Interviewer: The target is a UbiC transcription regulator-associated domain-containing protein from Enterococcus.

Target sequence: MYKASLKNILTRKEECTMNLSLIPQVGDTLQLREPNKFLLVHGITHIIENESIEFEIFVEPIDRTYWMNEI

Starting minibinder: SRLRLSARISRSLARRVKRILLRVLEREIGPRNIELIEAIEEEAYIIRFKRMGFVVAFRAGENVIINIVTRRARLIDALRRELERHGIRVRVRR

Computed backbone of the complex, before any changes:
Amino acid sequence: MYKASLKNILTRKEECTMNLSLIPQVGDTLQLREPNKFLLVHGITHIIENESIEFEIFVEPIDRTYWMNEI
Amino acid sequence: SRLRLSARISRSLARRVKRILLRVLEREIGPRNIELIEAIEEEAYIIRFKRMGFVVAFRAGENVIINIVTRRARLIDALRRELERHGIRVRVRR
Repeated sequence: MYKASLKNILTRKEECTMNLSLIPQVGDTLQLREPNKFLLVHGITHIIENESIEFEIFVEPIDRTYWMNEI
Repeated sequence: SRLRLSARISRSLARRVKRILLRVLEREIGPRNIELIEAIEEEAYIIRFKRMGFVVAFRAGENVIINIVTRRARLIDALRRELERHGIRVRVRR
């Protein structure tokens, strides 16, 4: 399990922290269930100096259909 | 499937690289399909190209990380070629 901070890349505010079984790739969509949100992964960094958080994952809240309209 | 291009550049090149990326995108897909969104204080930005993908740039220490995601192989090839022409090393993966 990897402890990760999910941060909004535009506002710089933390959306949440969570434990992930796998670190996502850039371009993946993460779904939070409560509240129901879709987060597009923009970037991932390792946290070296924070003892309780191992990763920062930079995200952008998006509409569920973001990738559905790409041809 | 989606293709991913990444690059790590010095902060001093970030503005030049942004101009290069926008120029290539404008040429390849037209300016009407491009939306630039900038974070004011940290030299981060997102360039969305209307349902085709995105470019994101964000600061990591003295470097800026650039990630590009799209399903359009021609666009990835054009971006890679232009970045390499300017001496910027890139990695492309699926």

All structures and effects on binding here are computed predictions, not measurements.

I need a binder at least as good as the starting design. Does M52R clear that bar?

Designer: Yes, its predicted binding is about equal. Binder M52, on strand 4, only grazes target E70, and arginine does the same, forming no salt bridge despite the opposite charges. The starting design remains the running best.

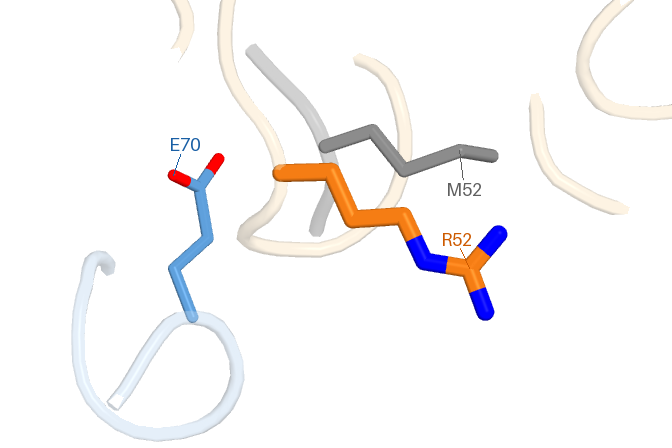
M52R beside target E70, with the old side chain gray, the new one orange and target residues blue. Here and below, any dashes link polar atoms that lie close in one sampled model; the discussion ignores those that don't recur across predictions.

Interviewer: Does N67K strengthen or weaken the complex?

Designer: It is predicted to weaken it. On strand 5, binder N67 rests against target V26 and hydrogen-bonds to the backbone of target H42. With lysine, no reliable binding pose emerges, perhaps because its long side chain cannot reproduce the short amide's fit.

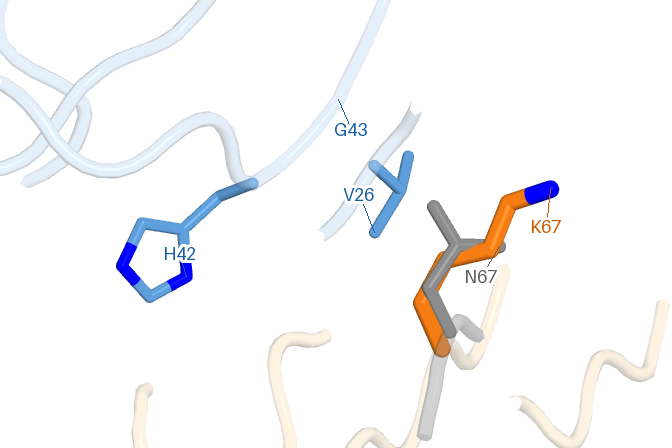
N67K with target V26, H42 and G43.

Interviewer: If the R71I mutant were made, would it lose grip on the target?

Designer: Yes, its grip is expected to loosen. Binder R71 reaches from a loop to form a salt bridge with E70 in the target's helix. Isoleucine has no charge to offer, which may explain the loss, though the mutant's placement is uncertain.

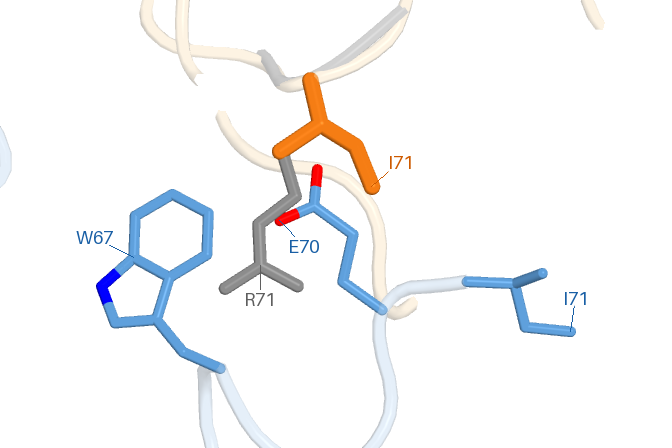
R71I laid onto the earlier design's pose, with target W67, E70 and I71.

Interviewer: How does I40E compare with the running best in affinity?

Designer: Its predicted affinity is higher, so I40E is carried forward. Neither residue at this binder loop position makes steady contact with the target, although binder V56 now meets target I9. Glutamate may suit the loop better than a hydrophobic side chain, but no direct contact explains the gain.

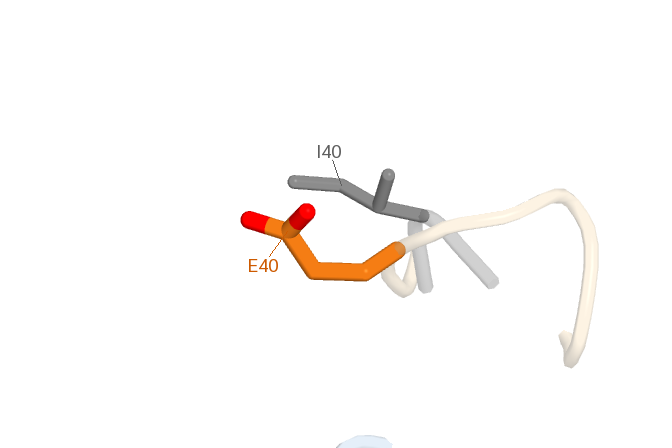
I40E, with no target residue close enough to be drawn.

Interviewer: Would swapping the running best for the V69Y mutant improve our hit?

Designer: No, the prediction is a large setback. Binder V69, on strand 5, sits against target V26, and with tyrosine the complex has no dependable pose. The aromatic ring is probably too bulky for a space that suits valine.

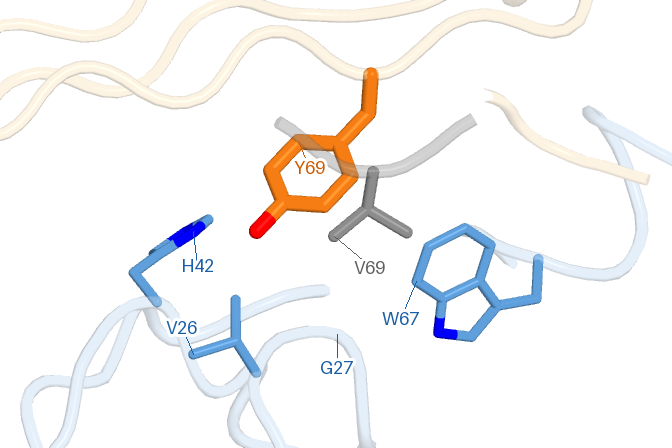
V69Y with target V26, G27, H42 and W67.

Interviewer: Is F49L at least as good as the running best?

Designer: Yes, it is predicted to surpass it, and F49L joins I40E. Neither side chain on strand 3 steadily touches the target, so the effect looks indirect, possibly a repacking of the binder. Binder E42, A44 and I46 gain contacts with target R12, L10 and I9 respectively, while binder I37 leaves target L10 and binder E43 loses its bonds to target R12.

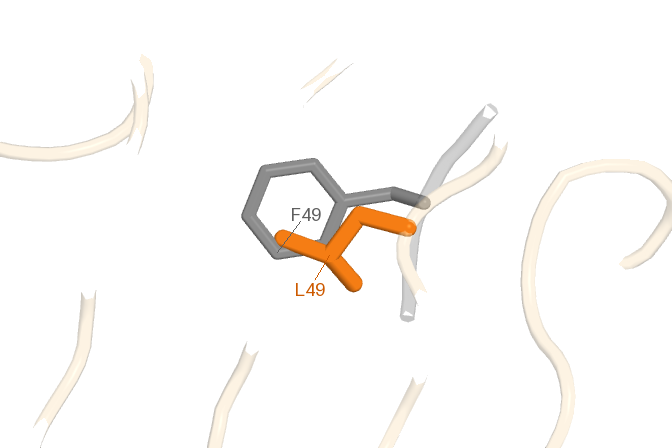
F49L, with no target residue near enough to show.

Interviewer: Does A39G make the complex stronger or weaker?

Designer: Much weaker, by the prediction. Binder A39 lies against target L10, which glycine hardly reaches. Contacts shift elsewhere too: binder E40 gains a backbone hydrogen bond with target L10, but binder R2, R4 and E42 each lose packing. Removing the methyl group probably costs both a hydrophobic contact and some loop rigidity.

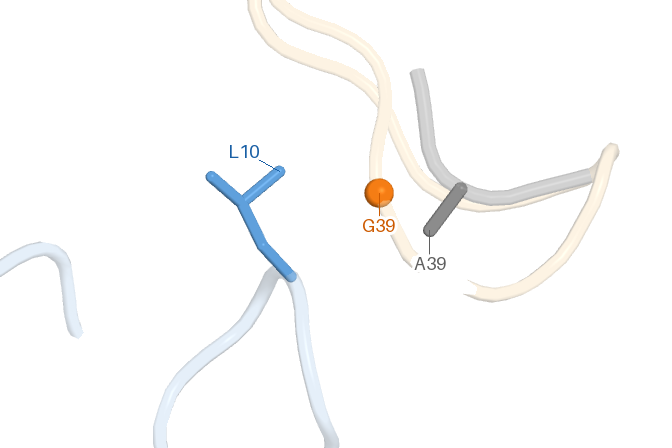
A39G with target L10.

Interviewer: Would the R51L mutant lose its hold on the target?

Designer: Yes, its modelled hold loosens greatly. Binder R51, in a loop, leans on target N69, and the leucine mutant cannot be placed with confidence. A branched hydrophobic side chain may be a poor partner for this polar patch.

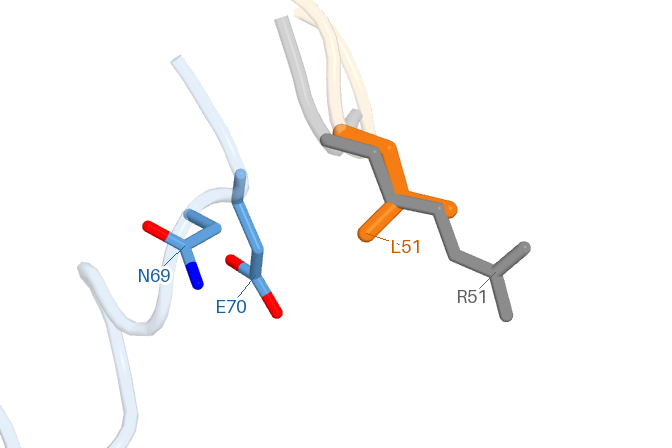
R51L with target N69 and E70.

Interviewer: Where does R48K stand in affinity against the running best?

Designer: The two match closely in predicted affinity. Lysine on binder strand 3 preserves the salt bridge to target E60, suggesting that either positive side chain serves. Binder V69 loses a contact with target W67 at no clear cost. The running best keeps R48.

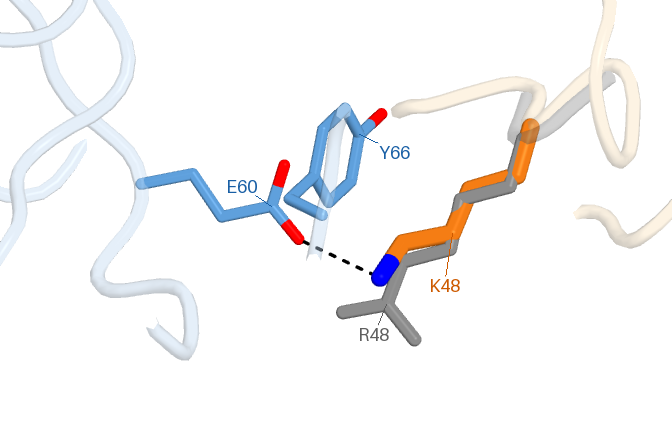
R48K with target E60 and Y66.

Interviewer: Would switching to A44S improve our hit?

Designer: No, it is a predicted setback. Binder A44, in a loop, packs against target L10, whereas serine only brushes target I9 and R12. Binder V69 also parts from target W67. A polar hydroxyl plausibly suits the leucine less well than a plain methyl group does.

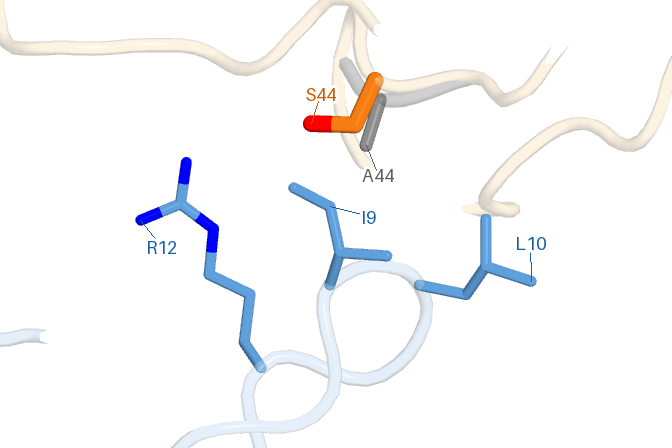
A44S with target I9, L10 and R12.

Interviewer: Does R59Q meet the standard of the running best?

Designer: No, its computed binding falls short. Binder R59, on strand 4, has a backbone hydrogen bond to target R12, with the two positive charges close together. Glutamine keeps the bond and removes the like charge, but binder A44 loses target L10. The arginine may help position that loop, though the contacts leave the cause unclear.

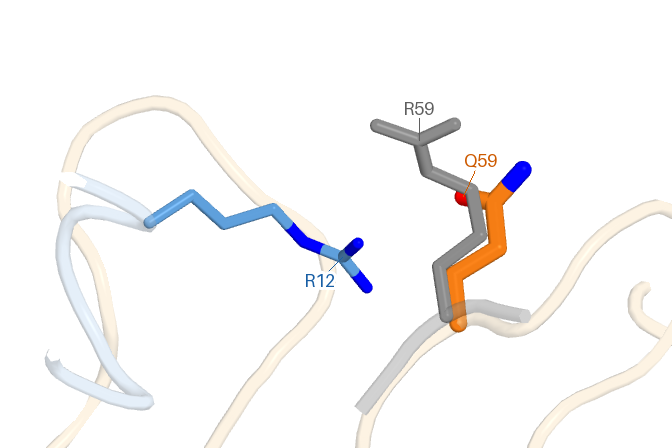
R59Q with target R12.

Interviewer: Does R51G strengthen or weaken binding?

Designer: It is predicted to do neither, so R51 stays. Glycine gives up arginine's packing against target N69 and merely skims that region. Elsewhere, binder I37 and E43 take over from A44 and E42 in contacting target L10 and R12. The arginine side chain thus appears dispensable, even though leucine is poorly tolerated.

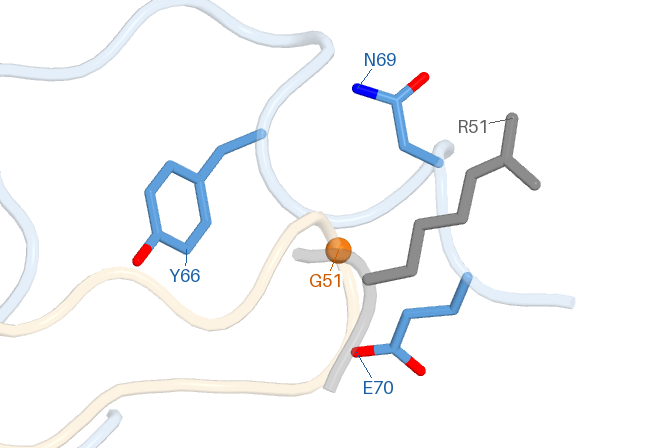
R51G with target Y66, N69 and E70.

Interviewer: If N67R were made, would the binder lose grip?

Designer: Yes, its predicted grip loosens sharply. Arginine loses asparagine's packing against target V26 and its bond to the target H42 backbone, making only glancing contact with H42 and G43. Binder R2, R4 and E42 lose packing too. As with lysine, a long, charged side chain seems unable to replace the compact amide.

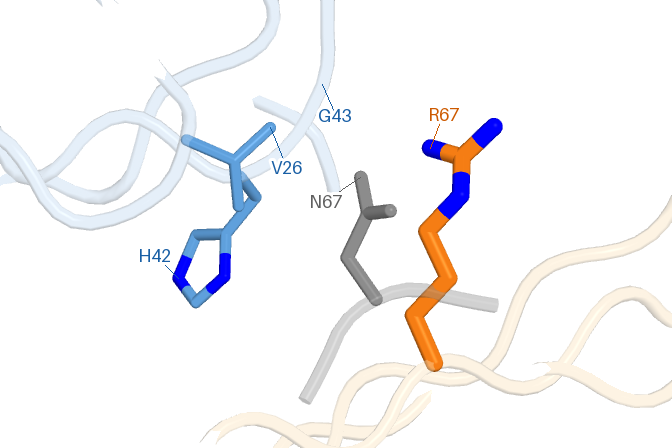
N67R with target V26, H42 and G43.

Interviewer: How does the affinity of R51N compare with that of the running best?

Designer: It falls far short in the prediction. Asparagine touches both target N69 and E70, but binder E42, A44 and V69 lose target R12, L10 and W67 respectively. The local contacts do not explain so large a drop. Perhaps this loop accommodates flexible arginine or tiny glycine, but not the similarly shaped leucine and asparagine.

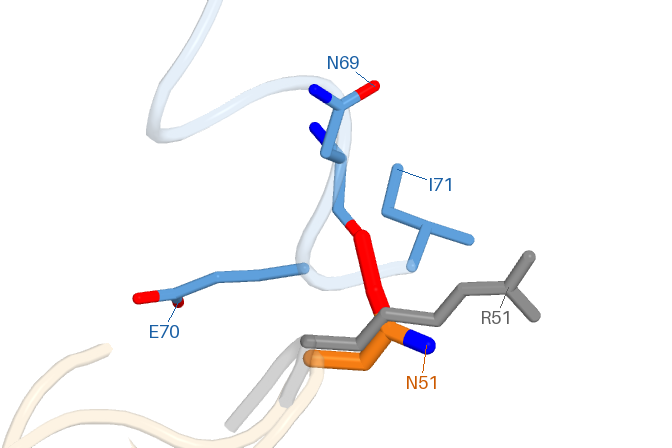
R51N with target N69, E70 and I71.

Interviewer: Would replacing the running best with E42Y be an improvement?

Designer: No, it is modelled as a lateral change, and E42 stays. Both residues in this binder loop lie against target T11 and R12. Tyrosine adds a hydrogen bond to the T11 backbone, while binder A44 loses target L10, so gain and loss may cancel.

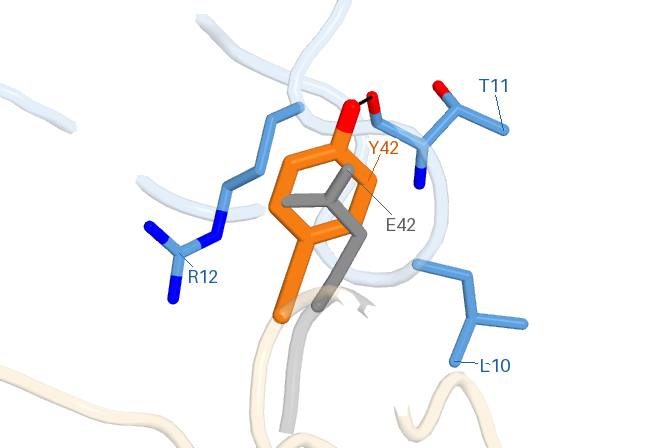
E42Y with target L10, T11 and R12.

Interviewer: Does M52Q clear the bar set by the running best?

Designer: Yes, it is predicted to match it, though it is not carried forward. Neither methionine nor glutamine holds a steady target contact here. Together with the arginine result, this suggests binder position 52 contributes little to the interface.

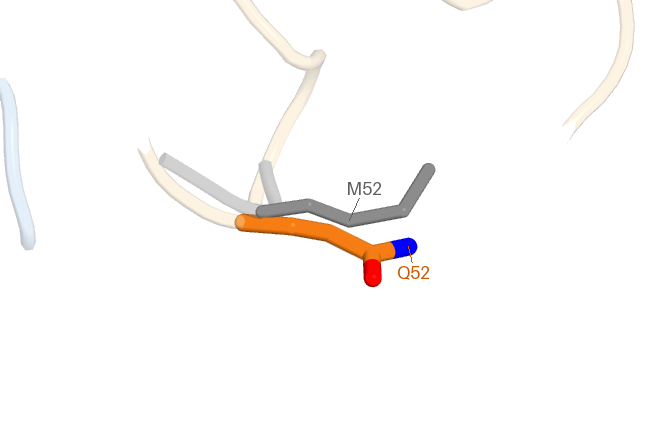
M52Q, with no target residue within drawing range.

Interviewer: Is the complex stronger or weaker with R2H?

Designer: It is computed to be weaker. Binder R2, in a loop, hydrogen-bonds to the backbone of target G27 and rests on target W67. Histidine keeps the W67 contact but loses the bond, probably for lack of reach. Binder A44 and V69 also lose contacts with target L10 and W67.

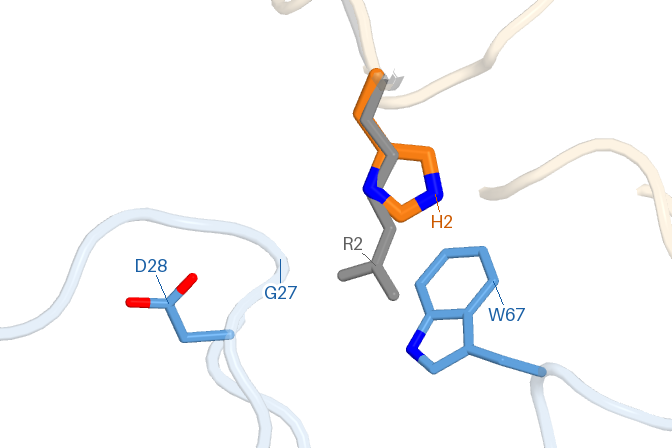
R2H with target G27, D28 and W67.

Interviewer: Would the V56S mutant lose grip on the target?

Designer: No, its grip is expected to tighten, and V56S is carried forward. Binder V56, on strand 4, touches target I9 and H42. Serine gives up I9 but stays against H42 and adds a hydrogen bond to it, which suggests the histidine favors a small polar partner. Binder R2, I46 and R48 also gain packing with target G27, H42 and Y66 respectively, while binder R2 and F54 leave target W67 and binder A44 leaves target L10.

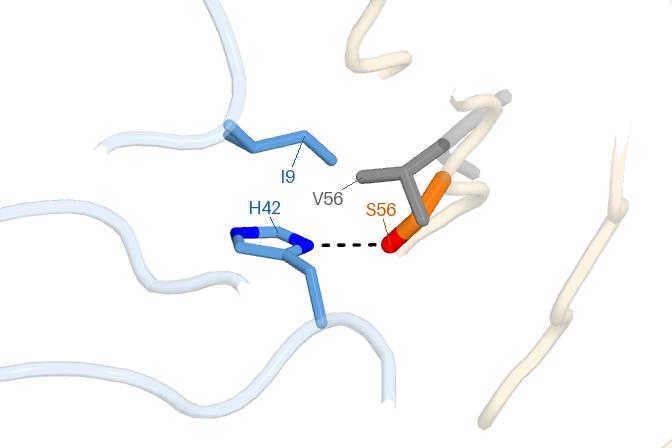
V56S with target I9 and H42.

Interviewer: How does R2K compare in affinity with the running best?

Designer: Its predicted affinity is about the same, so R2 stays. Lysine loses the packing against target G27 but keeps the hydrogen bond to its backbone. Set beside histidine, this suggests that a long hydrogen-bond donor is what matters here.

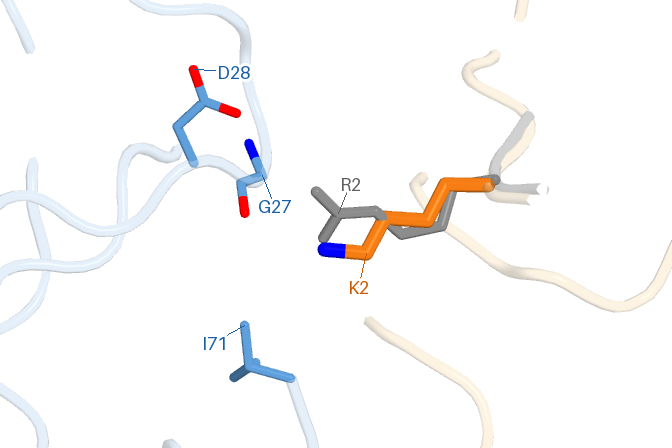
R2K with target G27, D28 and I71.

Interviewer: Which design is best overall?

Designer: The I40E/F49L/V56S mutant, which is predicted to bind far better than the start and has a confidently modelled interface.

Its sequence is: SRLRLSARISRSLARRVKRILLRVLEREIGPRNIELIEAEEEEAYIIRLKRMGFVSAFRAGENVIINIVTRRARLIDALRRELERHGIRVRVRR

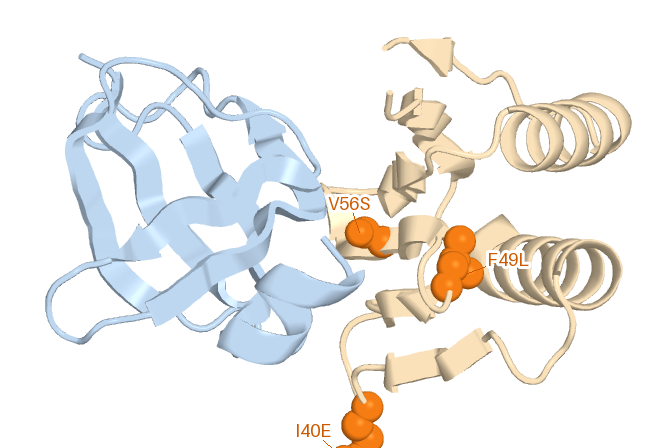
The whole final complex, with the target pale blue, the binder pale orange and the I40E/F49L/V56S side chains as orange spheres.

Interviewer: What does this target want from a binder?

Designer: The predictions favor strands that lay hydrophobic side chains across the target's surface around H42. Binder I46 covers target I9, L10, H42 and E60; binder F54 covers target V26, G27, L40 and H42; and binder F58 covers target I9, G43, T45 and F58. No mutant alters these three, so their importance is inferred from contacts alone. Nearby, small nonpolar residues are favored: valine at binder position 69 against target V26, and alanines at 39 and 44 near target L10, although only A39 keeps that contact in the final design.

For polar contacts, the predictions favor binder S56 and N67 bonding to target H42, arginine or lysine at binder position 48 for target E60, and either of those at position 2 for the target G27 backbone. Binder R4, also unvaried, bonds to target Q25 and V26. Arginine is preferred to the replacements tried at binder positions 59 and 71, and binder E40 and L49 appear to help indirectly.

The changes to avoid on the binder are long positive side chains at 67, a bulky ring at 69, glycine at 39, serine at 44, histidine at 2, and leucine or asparagine at 51, all of which weaken predicted binding.